# Fitting a three-helix minibinder to a transcriptional regulator

A phenylalanine projected from a helix of the target, a transcriptional regulator from Actinomycetota, and all three helices of a 76-residue minibinder gathered around its ring. Every structure and binding outcome described here was computed, and none was measured.

Target sequence: MTAEPASPGTRPGRTPRLPRTARRFQLLGAAREVFVAQGYHAAAMDEIAERAGVSKPVLYQHFPGKLELYLALLDEHATQLVTSVQEALASTTDNHARIARSVRAYFDFVNDPSGAHQLVLESDLRSVPAVRQRIETAFAQCVRSIAATIVADTGLAQDEADLLAVGLVGLAETASRWWLVRGGTVAKERAIESMVELAWRGIGGYPRQDHHDPRPDPHDPRPAHEEPRTGP

Starting binder: DGASLLFMILYKARHAEPEQREGLRQAFKRLMEEVGRELEEDIRKDGEGAEEQIEAFQRFVAEQIREFRKALAMSE

The predicted pose of the binder on its target:
Amino acid sequence: MTAEPASPGTRPGRTPRLPRTARRFQLLGAAREVFVAQGYHAAAMDEIAERAGVSKPVLYQHFPGKLELYLALLDEHATQLVTSVQEALASTTDNHARIARSVRAYFDFVNDPSGAHQLVLESDLRSVPAVRQRIETAFAQCVRSIAATIVADTGLAQDEADLLAVGLVGLAETASRWWLVRGGTVAKERAIESMVELAWRGIGGYPRQDHHDPRPDPHDPRPAHEEPRTGP
Amino acid sequence: DGASLLFMILYKARHAEPEQREGLRQAFKRLMEEVGRELEEDIRKDGEGAEEQIEAFQRFVAEQIREFRKALAMSE
Repeated sequence: MTAEPASPGTRPGRTPRLPRTARRFQLLGAAREVFVAQGYHAAAMDEIAERAGVSKPVLYQHFPGKLELYLALLDEHATQLVTSVQEALASTTDNHARIARSVRAYFDFVNDPSGAHQLVLESDLRSVPAVRQRIETAFAQCVRSIAATIVADTGLAQDEADLLAVGLVGLAETASRWWLVRGGTVAKERAIESMVELAWRGIGGYPRQDHHDPRPDPHDPRPAHEEPRTGP
Repeated sequence: DGASLLFMILYKARHAEPEQREGLRQAFKRLMEEVGRELEEDIRKDGEGAEEQIEAFQRFVAEQIREFRKALAMSE
């Protein structure tokens, strides 16, 4: 009686957390190229397998369908954006620099040659709950990181700091995407500086946590809006 | 996971400061060697077509090395 050969697959003792890392990287890279070039709906699993240089059965061993590939790419690239914002905030204690580096993180992300911003910031699949959840989670992580910095620096209530953080994220996201569509007619550095100045004048007007007597920010454009008390 | 790390290293290389480049190069090389060994092991378990799959993976690795060098040059 001959025993059947052992099944190919995971050997006893291997760490289950890292199997097939190289294959996953290969397949996701190919899938990203196809999704960016053609959009989700026109992309075909056959084309992804061909781009990756694997058979369809090998592709399906790792990803049961097109949506699962898309979600995995969304996770990878949303993490790139979130991590870039968090690193920008952690890189310095100077709040002007924190704003500048956070805005730059968005400009770098949309300008990255991978085209991955299309999956994270421009997805037409937001009606799919799993897609919407991932995009909203990434947005919320960026907002939370920025808001925590605002609370620590200004002492604002959490919900007000959240609103300001949403505003900064919205500014960076919208401005960087608009800038990219125009083919970078405005130099990237000037576009970043302009958006940073806009954001800084707003946030720079809030009191700092270690200071209870806010002074006019030299970048605050508002004149005194009240008449002198020495009137008639 | 290792795929996430590879994607992140490539992303960082495109935005790298000069002092980061040697560390990124070493991290990329080490990780690609590790994942390459893992994939070759998996391919051999599949049996037929293993040679063709290994060749496809070797072309993929060569492309990633070329893209990594390009990314570092772009960050200058």

That ring was target Phe25. The binder's first helix ran from it toward target Asp108 and Asp112, while the other two reached the target's arginine-rich N-terminal segment. Each round mutated the working design, the best binder so far, and was judged against it. Residues belong to the binder unless assigned to the target.

## Around target Phe25 and the acidic patch

Round 1 combined Met32His and Phe60Pro. Both original residues touched target Phe25, and Phe60 also met target Gln26. Following these mutations, the binder was predicted to bind about as tightly as before, and the starting design was kept. The pose shifted, leaving Pro60 against target Leu18 and His32 without a stable partner. Proline usually strains a helix, but new contacts, including a salt bridge from Asp46 to target Arg17, may have offset the losses.

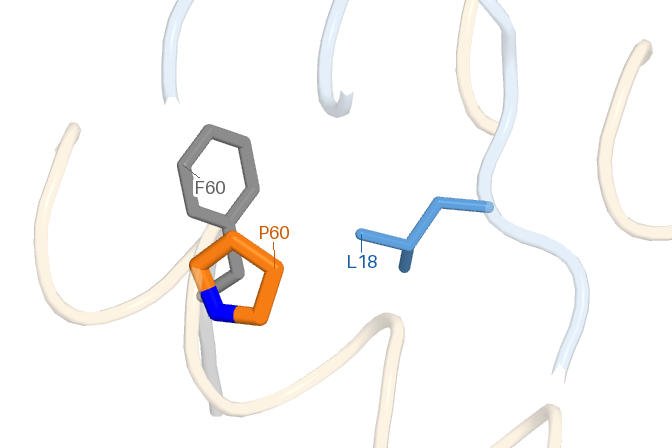
Phe60Pro near target Leu18, with the old binder laid onto the new pose, the old side chain gray, the new one orange and target residues blue. Throughout, dashed lines are the polar contacts of just the one model drawn; the text follows the consensus of the predictions, so the two can differ.

Round 2 paired Leu6Ser with Glu38Trp. Leu6 lay against target Phe25, while Glu38 formed a salt bridge with target Arg14 and touched target Leu18 and Pro19. Introduced together, the mutations severely impaired predicted binding. The variant could not be placed reliably, so contacts offered no explanation, though losing both a hydrophobic side chain and a paired charge was a plausible cause.

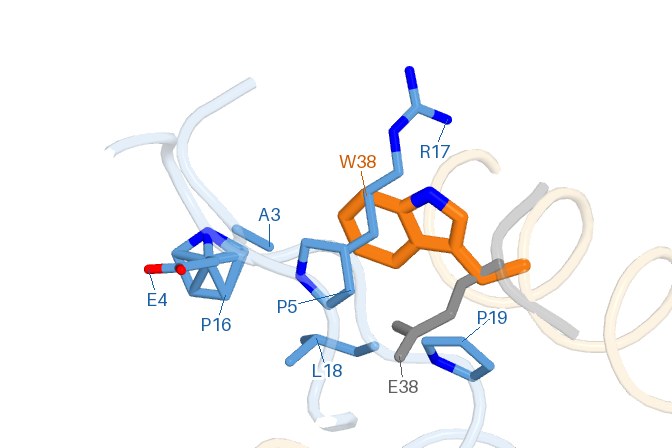
Glu38Trp, with target residues including Pro16, Arg17, Leu18 and Pro19.

Round 3 tried Arg14Tyr and Phe60Asn. The binder's Arg14 made a salt bridge with target Asp112 and rested on target Pro113, while Phe60 covered target Phe25 and Gln26. According to the model, the pair likely diminished binding greatly. No dependable pose emerged. Tyrosine lacks arginine's charge and asparagine lacks an aromatic surface, so either mutation could have contributed.

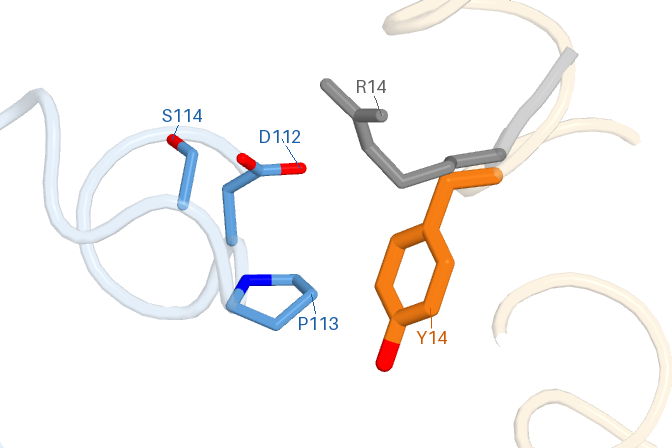
Arg14Tyr beside target Asp112, Pro113 and Ser114.

Round 4 introduced His15Ala and Glu41Tyr. His15 touched target Asp108 and hydrogen-bonded to target Asp112, whereas Glu41 had no lasting target contact. The variant showed poorer predicted binding. Ala15 only grazed target Asp108, and Met8 lost target Thr79. Tyr41 reached target Arg11, apparently too little to repay the missing hydrogen bond and packing.

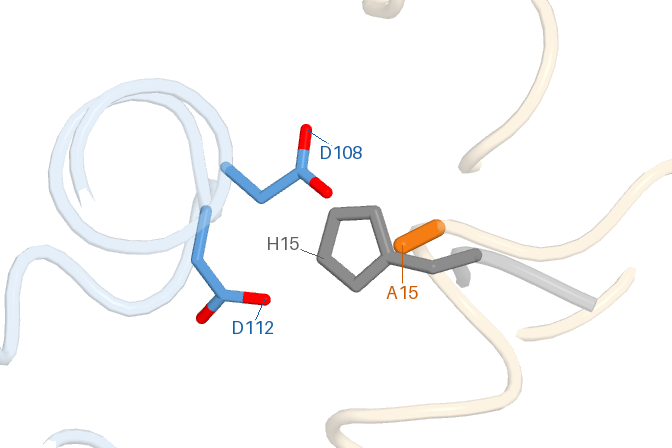
His15Ala beside target Asp108 and Asp112.

## The third helix and the target's N-terminal segment

Round 5 combined Gln53Asp and Phe60His. Gln53 hydrogen-bonded to target Arg23, and Phe60 sat against target Phe25 and Gln26. Following these mutations, the binder was predicted to bind far more tightly, and it became the working design.

In a shifted pose, Asp53 formed salt bridges with target Arg14 and Arg17 and a hydrogen bond to the latter's backbone. His60 met target Ala22, Glu38 gained a hydrogen bond to target Thr21, and Leu39 left target Ala22 and Arg23. The new seating along this segment may have produced the gain, but neither mutation could be credited alone.

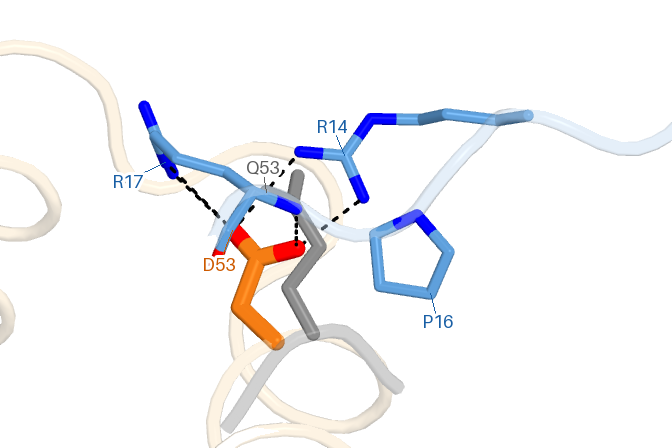
Gln53Asp with target Arg14, Pro16 and Arg17, the old binder laid onto the new pose.

Round 6 tested Ala3Ile and Asp53Pro. Ala3 nestled against target Arg24 and Phe25, and Asp53 engaged target Arg14 and Arg17. When introduced into the working design, the mutations sharply impaired predicted binding. The pose was too uncertain to interpret. Proline might have distorted the third helix, or the branched isoleucine might have crowded a space suited to alanine.

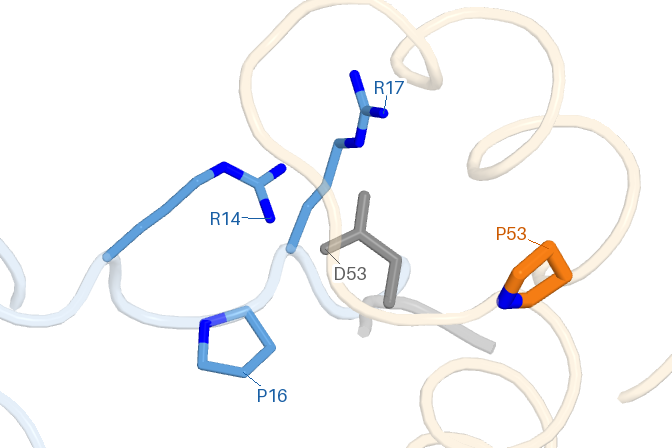
Asp53Pro with target Arg14, Pro16 and Arg17, the variant laid onto the earlier design's pose.

## Along the first helix

Round 7 brought together Leu10Tyr and Arg14Lys. Leu10 touched target Phe25, while the binder's Arg14 engaged target Asp112 and Pro113. The model indicated that binding likely fell steeply. Tyr10 still met target Phe25, and Lys14 kept the salt bridge but lost target Pro113. Elsewhere, Asp46 replaced Asp53 in a salt bridge with target Arg17. Arginine's broad, flat tip may have mattered beyond its charge, or tyrosine may have been too bulky.

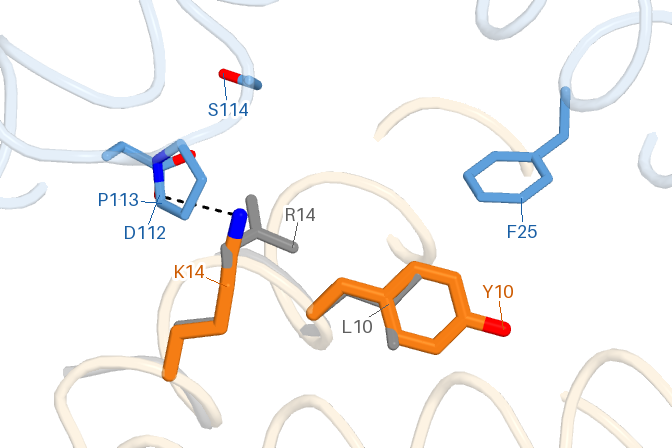
Arg14Lys and Leu10Tyr with target Phe25, Asp112, Pro113 and Ser114.

Round 8 paired Ala3Asn with Glu38Ser. Ala3 adjoined target Arg24 and Phe25. Glu38 lay on target Pro19 and hydrogen-bonded to the backbone of target Arg20 and Thr21, as well as to that threonine's side chain. The variant showed much poorer computed binding. Asn3 kept alanine's partners, but Ser38 merely brushed target Pro19. A carboxylate suits the exposed backbone amides at the start of a helix, and serine was probably too short to reach them.

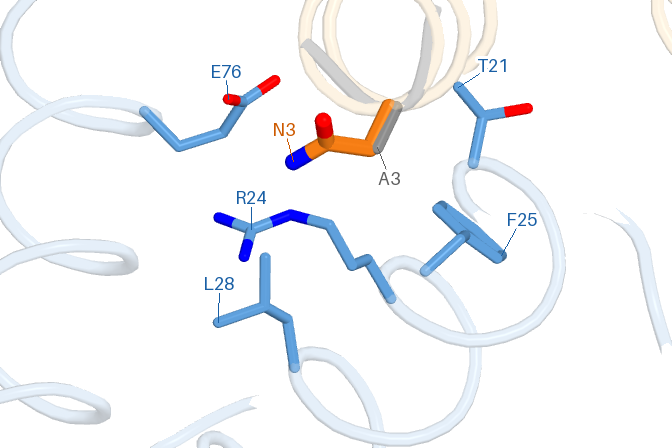
Ala3Asn among target Thr21, Arg24, Phe25, Leu28 and Glu76.

Round 9 tried Phe7Met and Met74Leu. Phe7 contacted target Phe25, Leu28 and Glu76, with a backbone hydrogen bond to target Gln80, and Met74 touched target Pro113. After these mutations, the binder was expected to bind about as tightly as the working design, which was retained. Met7 preserved the ring's contacts and added target His77, while Leu74 scarcely reached target Pro113. A flexible hydrophobic chain seemed able to stand in for the ring.

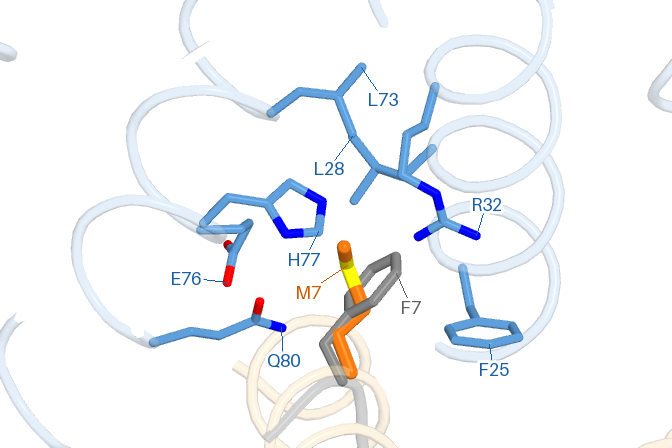
Phe7Met among target Phe25, Leu28, Glu76, His77 and Gln80.

Round 10 combined Tyr11Met and Ala56Trp. Tyr11 lay against target Gln80, Phe109 and Asp112 and hydrogen-bonded to the backbone of target Phe109; Ala56 touched target Pro16. Once introduced, the pair greatly impaired modelled binding. Met11 lost the hydrogen bond and target Asp112, and Met8 and His15 also lost some packing. Trp56 spread over target Pro8, Pro16 and Leu18. Removing tyrosine's ring and hydroxyl was a likely cost, although tryptophan's bulk could also have hurt.

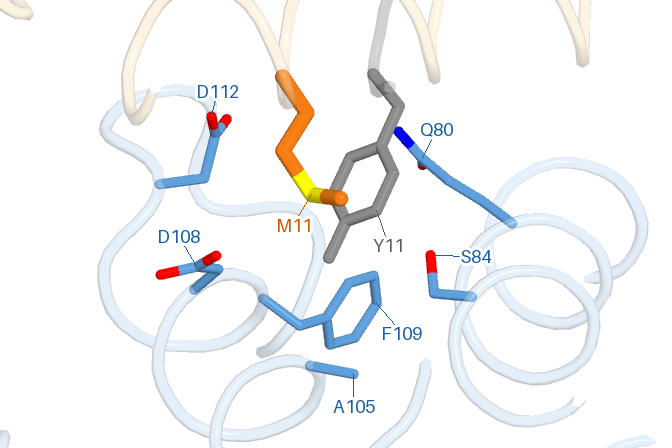
Tyr11Met with target Gln80, Asp108, Phe109 and Asp112.

## The binder's connecting loop and its flanking helices

Round 11 introduced Arg14Leu and Glu48Leu. The binder's Arg14 engaged target Asp112 and Pro113, while Glu48, in the loop, only skimmed target Arg14 and Arg17. By the model's account, the mutations likely weakened binding a great deal. Both leucines made only faint contacts, and the salt bridge to target Asp112 vanished, as did the one from Asp53 to target Arg17. This again suggested that the acidic patch suited arginine, though position 14 was never mutated alone.

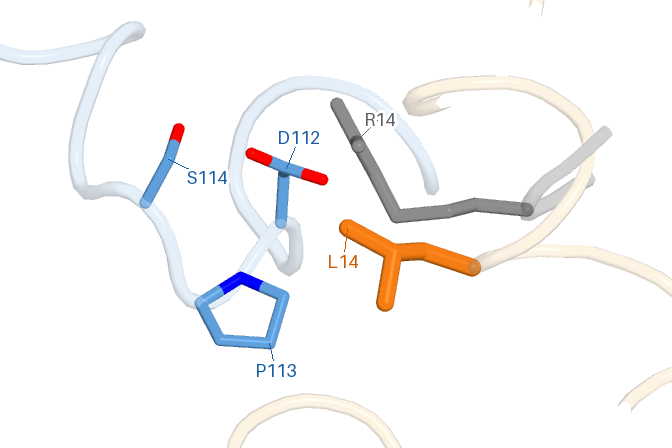
Arg14Leu beside target Asp112, Pro113 and Ser114.

Round 12 repeated Phe7Met, now with Gly49His. Phe7 sat against target Phe25, Leu28 and Glu76, and the backbone of Gly49 hydrogen-bonded to target Arg14. The variant showed essentially unchanged predicted binding and was not carried forward. Met7 again added target His77, Met8 lost target Thr83, and His49 leaned on target Arg14 in place of the hydrogen bond. These small exchanges may have balanced out.

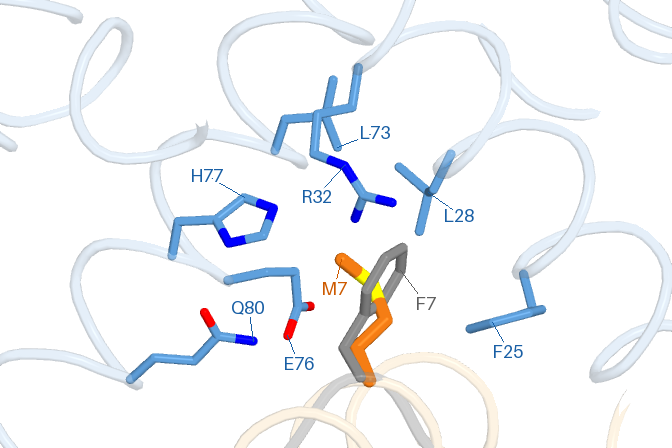
Phe7Met with target Phe25, Leu28, Arg32, Leu73, Glu76, His77 and Gln80.

Round 13 combined Asp53Arg and His60Phe. Asp53 had salt bridges to target Arg14 and Arg17, and His60 touched target Ala22. Following these mutations, the binder was predicted to bind more tightly, and it became the working design.

Phe60 spanned target Ala22, Phe25 and Gln26. Arg53 lay against target Arg17 despite their like charges, while Asp46 formed a salt bridge with that same residue. The restored aromatic packing may have outweighed the lost charge pairs, with Asp46 easing the repulsion. A negative charge at position 53 was evidently not required.

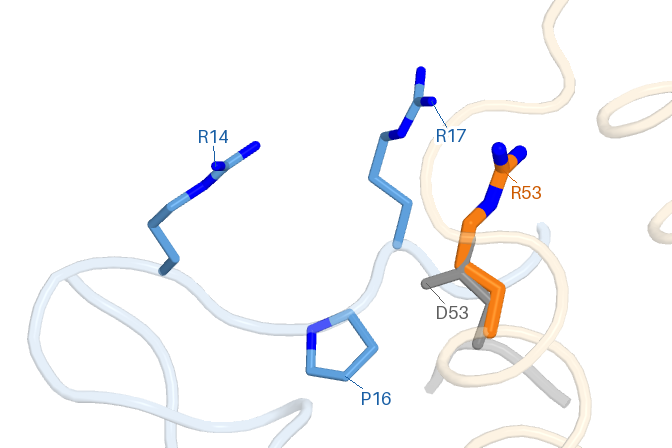
Asp53Arg with target Arg14, Pro16 and Arg17.

Round 14 tested Glu48Ser and Glu52Phe. These glutamates made only glancing contact with target Arg17 and Pro16, respectively. When introduced, the mutations had no clear effect on predicted binding, and the working design stood. Ser48 hydrogen-bonded to target Arg17, and Phe52 brushed target Ser7 and Pro16. Both positions probably lay too near the rim to count for much.

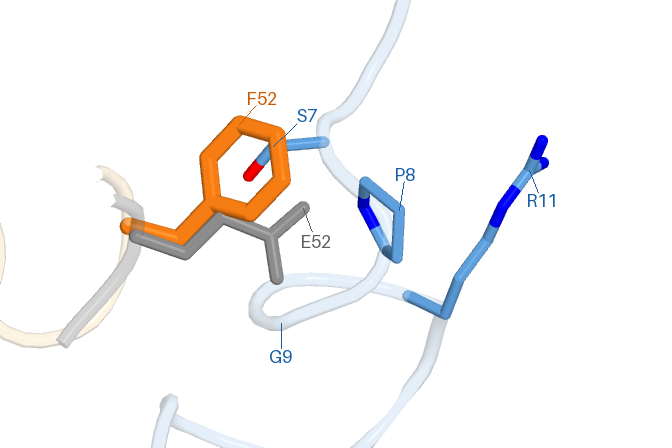
Glu52Phe near target Ser7, Pro8, Gly9 and Arg11.

## From target Pro19 to target Asp112

Round 15 paired Leu6Lys with Leu39His. Leu6 rested on target Phe25 and Leu39 on target Pro19. The model suggested that binding was likely much diminished. It gave no trustworthy pose from which to read contacts. As in round 2, a polar residue had replaced Leu6, hinting that the target's ring needed a hydrophobic neighbor there, but His39 could equally have been responsible.

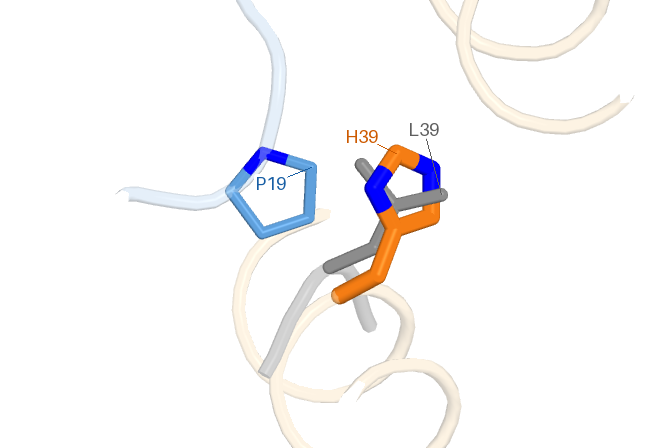
Leu39His near target Pro19, the variant laid onto the earlier design's pose.

Round 16 tried Tyr11Ile and Glu38Leu. Besides their packing, both original residues hydrogen-bonded to backbone, Tyr11 at target Phe109 and Glu38 at target Arg20 and Thr21. The variant showed far poorer modelled binding. Ile11 retained only target Gln80, Leu38 found no consistent partner, and Phe7 lost its backbone hydrogen bond. The likely reason was that aliphatic side chains could not replace these polar anchors.

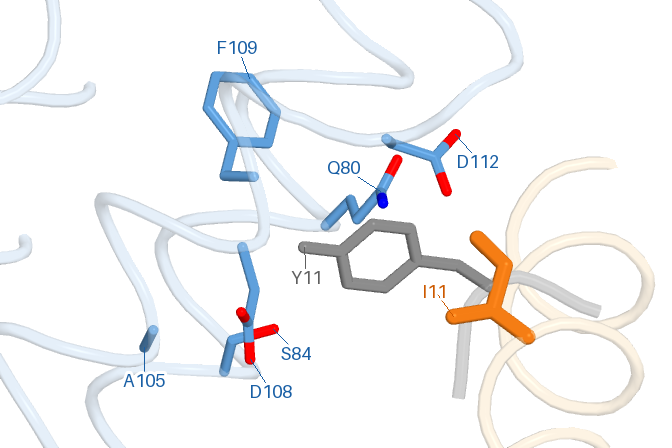
Tyr11Ile with target Gln80, Asp108, Phe109 and Asp112.

Round 17 combined His15Arg and Glu52Leu. His15 touched target Asp108 and Asp112, hydrogen-bonding to the latter, and Glu52 grazed target Pro16. With these mutations, the binder was expected to bind about as tightly as the working design, which stayed in place. Arg15 formed salt bridges with both aspartates and a hydrogen bond to the backbone of target Asp108, while Leu52 settled on target Pro16. The cost of stripping water from exposed charges may have cancelled the benefit.

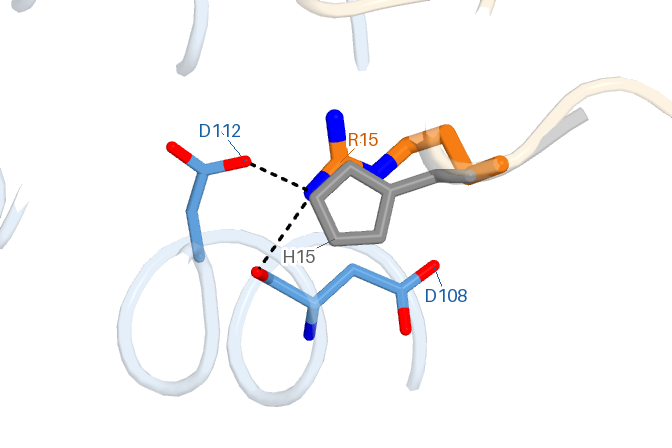
His15Arg beside target Asp108 and Asp112.

## The whole interface

The best design overall came from round 13: DGASLLFMILYKARHAEPEQREGLRQAFKRLMEEVGRELEEDIRKDGEGAEERIEAFQRFVAEQIREFRKALAMSE

It was predicted to bind far better than the starting design, with a confidently modelled interface. Because position 60 had returned to phenylalanine, the only net mutation was Gln53Arg, which therefore accounted for the overall predicted gain. Position 53 had moved from target Arg23 to target Arg17, and Leu39 and Phe57 now rested on target Pro19.

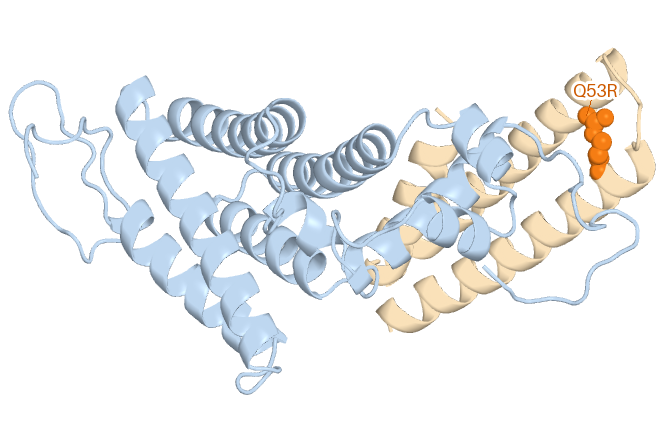
The final complex, with the target pale blue, the binder pale orange and the side chain changed by Gln53Arg as orange spheres.

The predictions favored a hydrophobic surround for target Phe25, built from a small Ala3 together with Leu6, Leu10, Phe60 and either phenylalanine or methionine at position 7. At the target's acidic patch they favored Tyr11 for its ring and hydroxyl, Arg14 for its charge and shape, and a hydrogen-bond donor, histidine or arginine, at position 15. Along the target's N-terminal segment they favored the carboxylate of Glu38, hydrophobic packing from Leu39, and a residue at position 53 able to engage target Arg17, as both arginine and aspartate did.

The changes to avoid were polar residues at position 6, larger ones at positions 3, 10 and 56, alanine at 15, histidine at 39, proline at 53, and replacement of Tyr11, Arg14 or Glu38, although each warning came from paired mutations. Extra contacts at the rim, around positions 48 and 52, brought no clear predicted gain.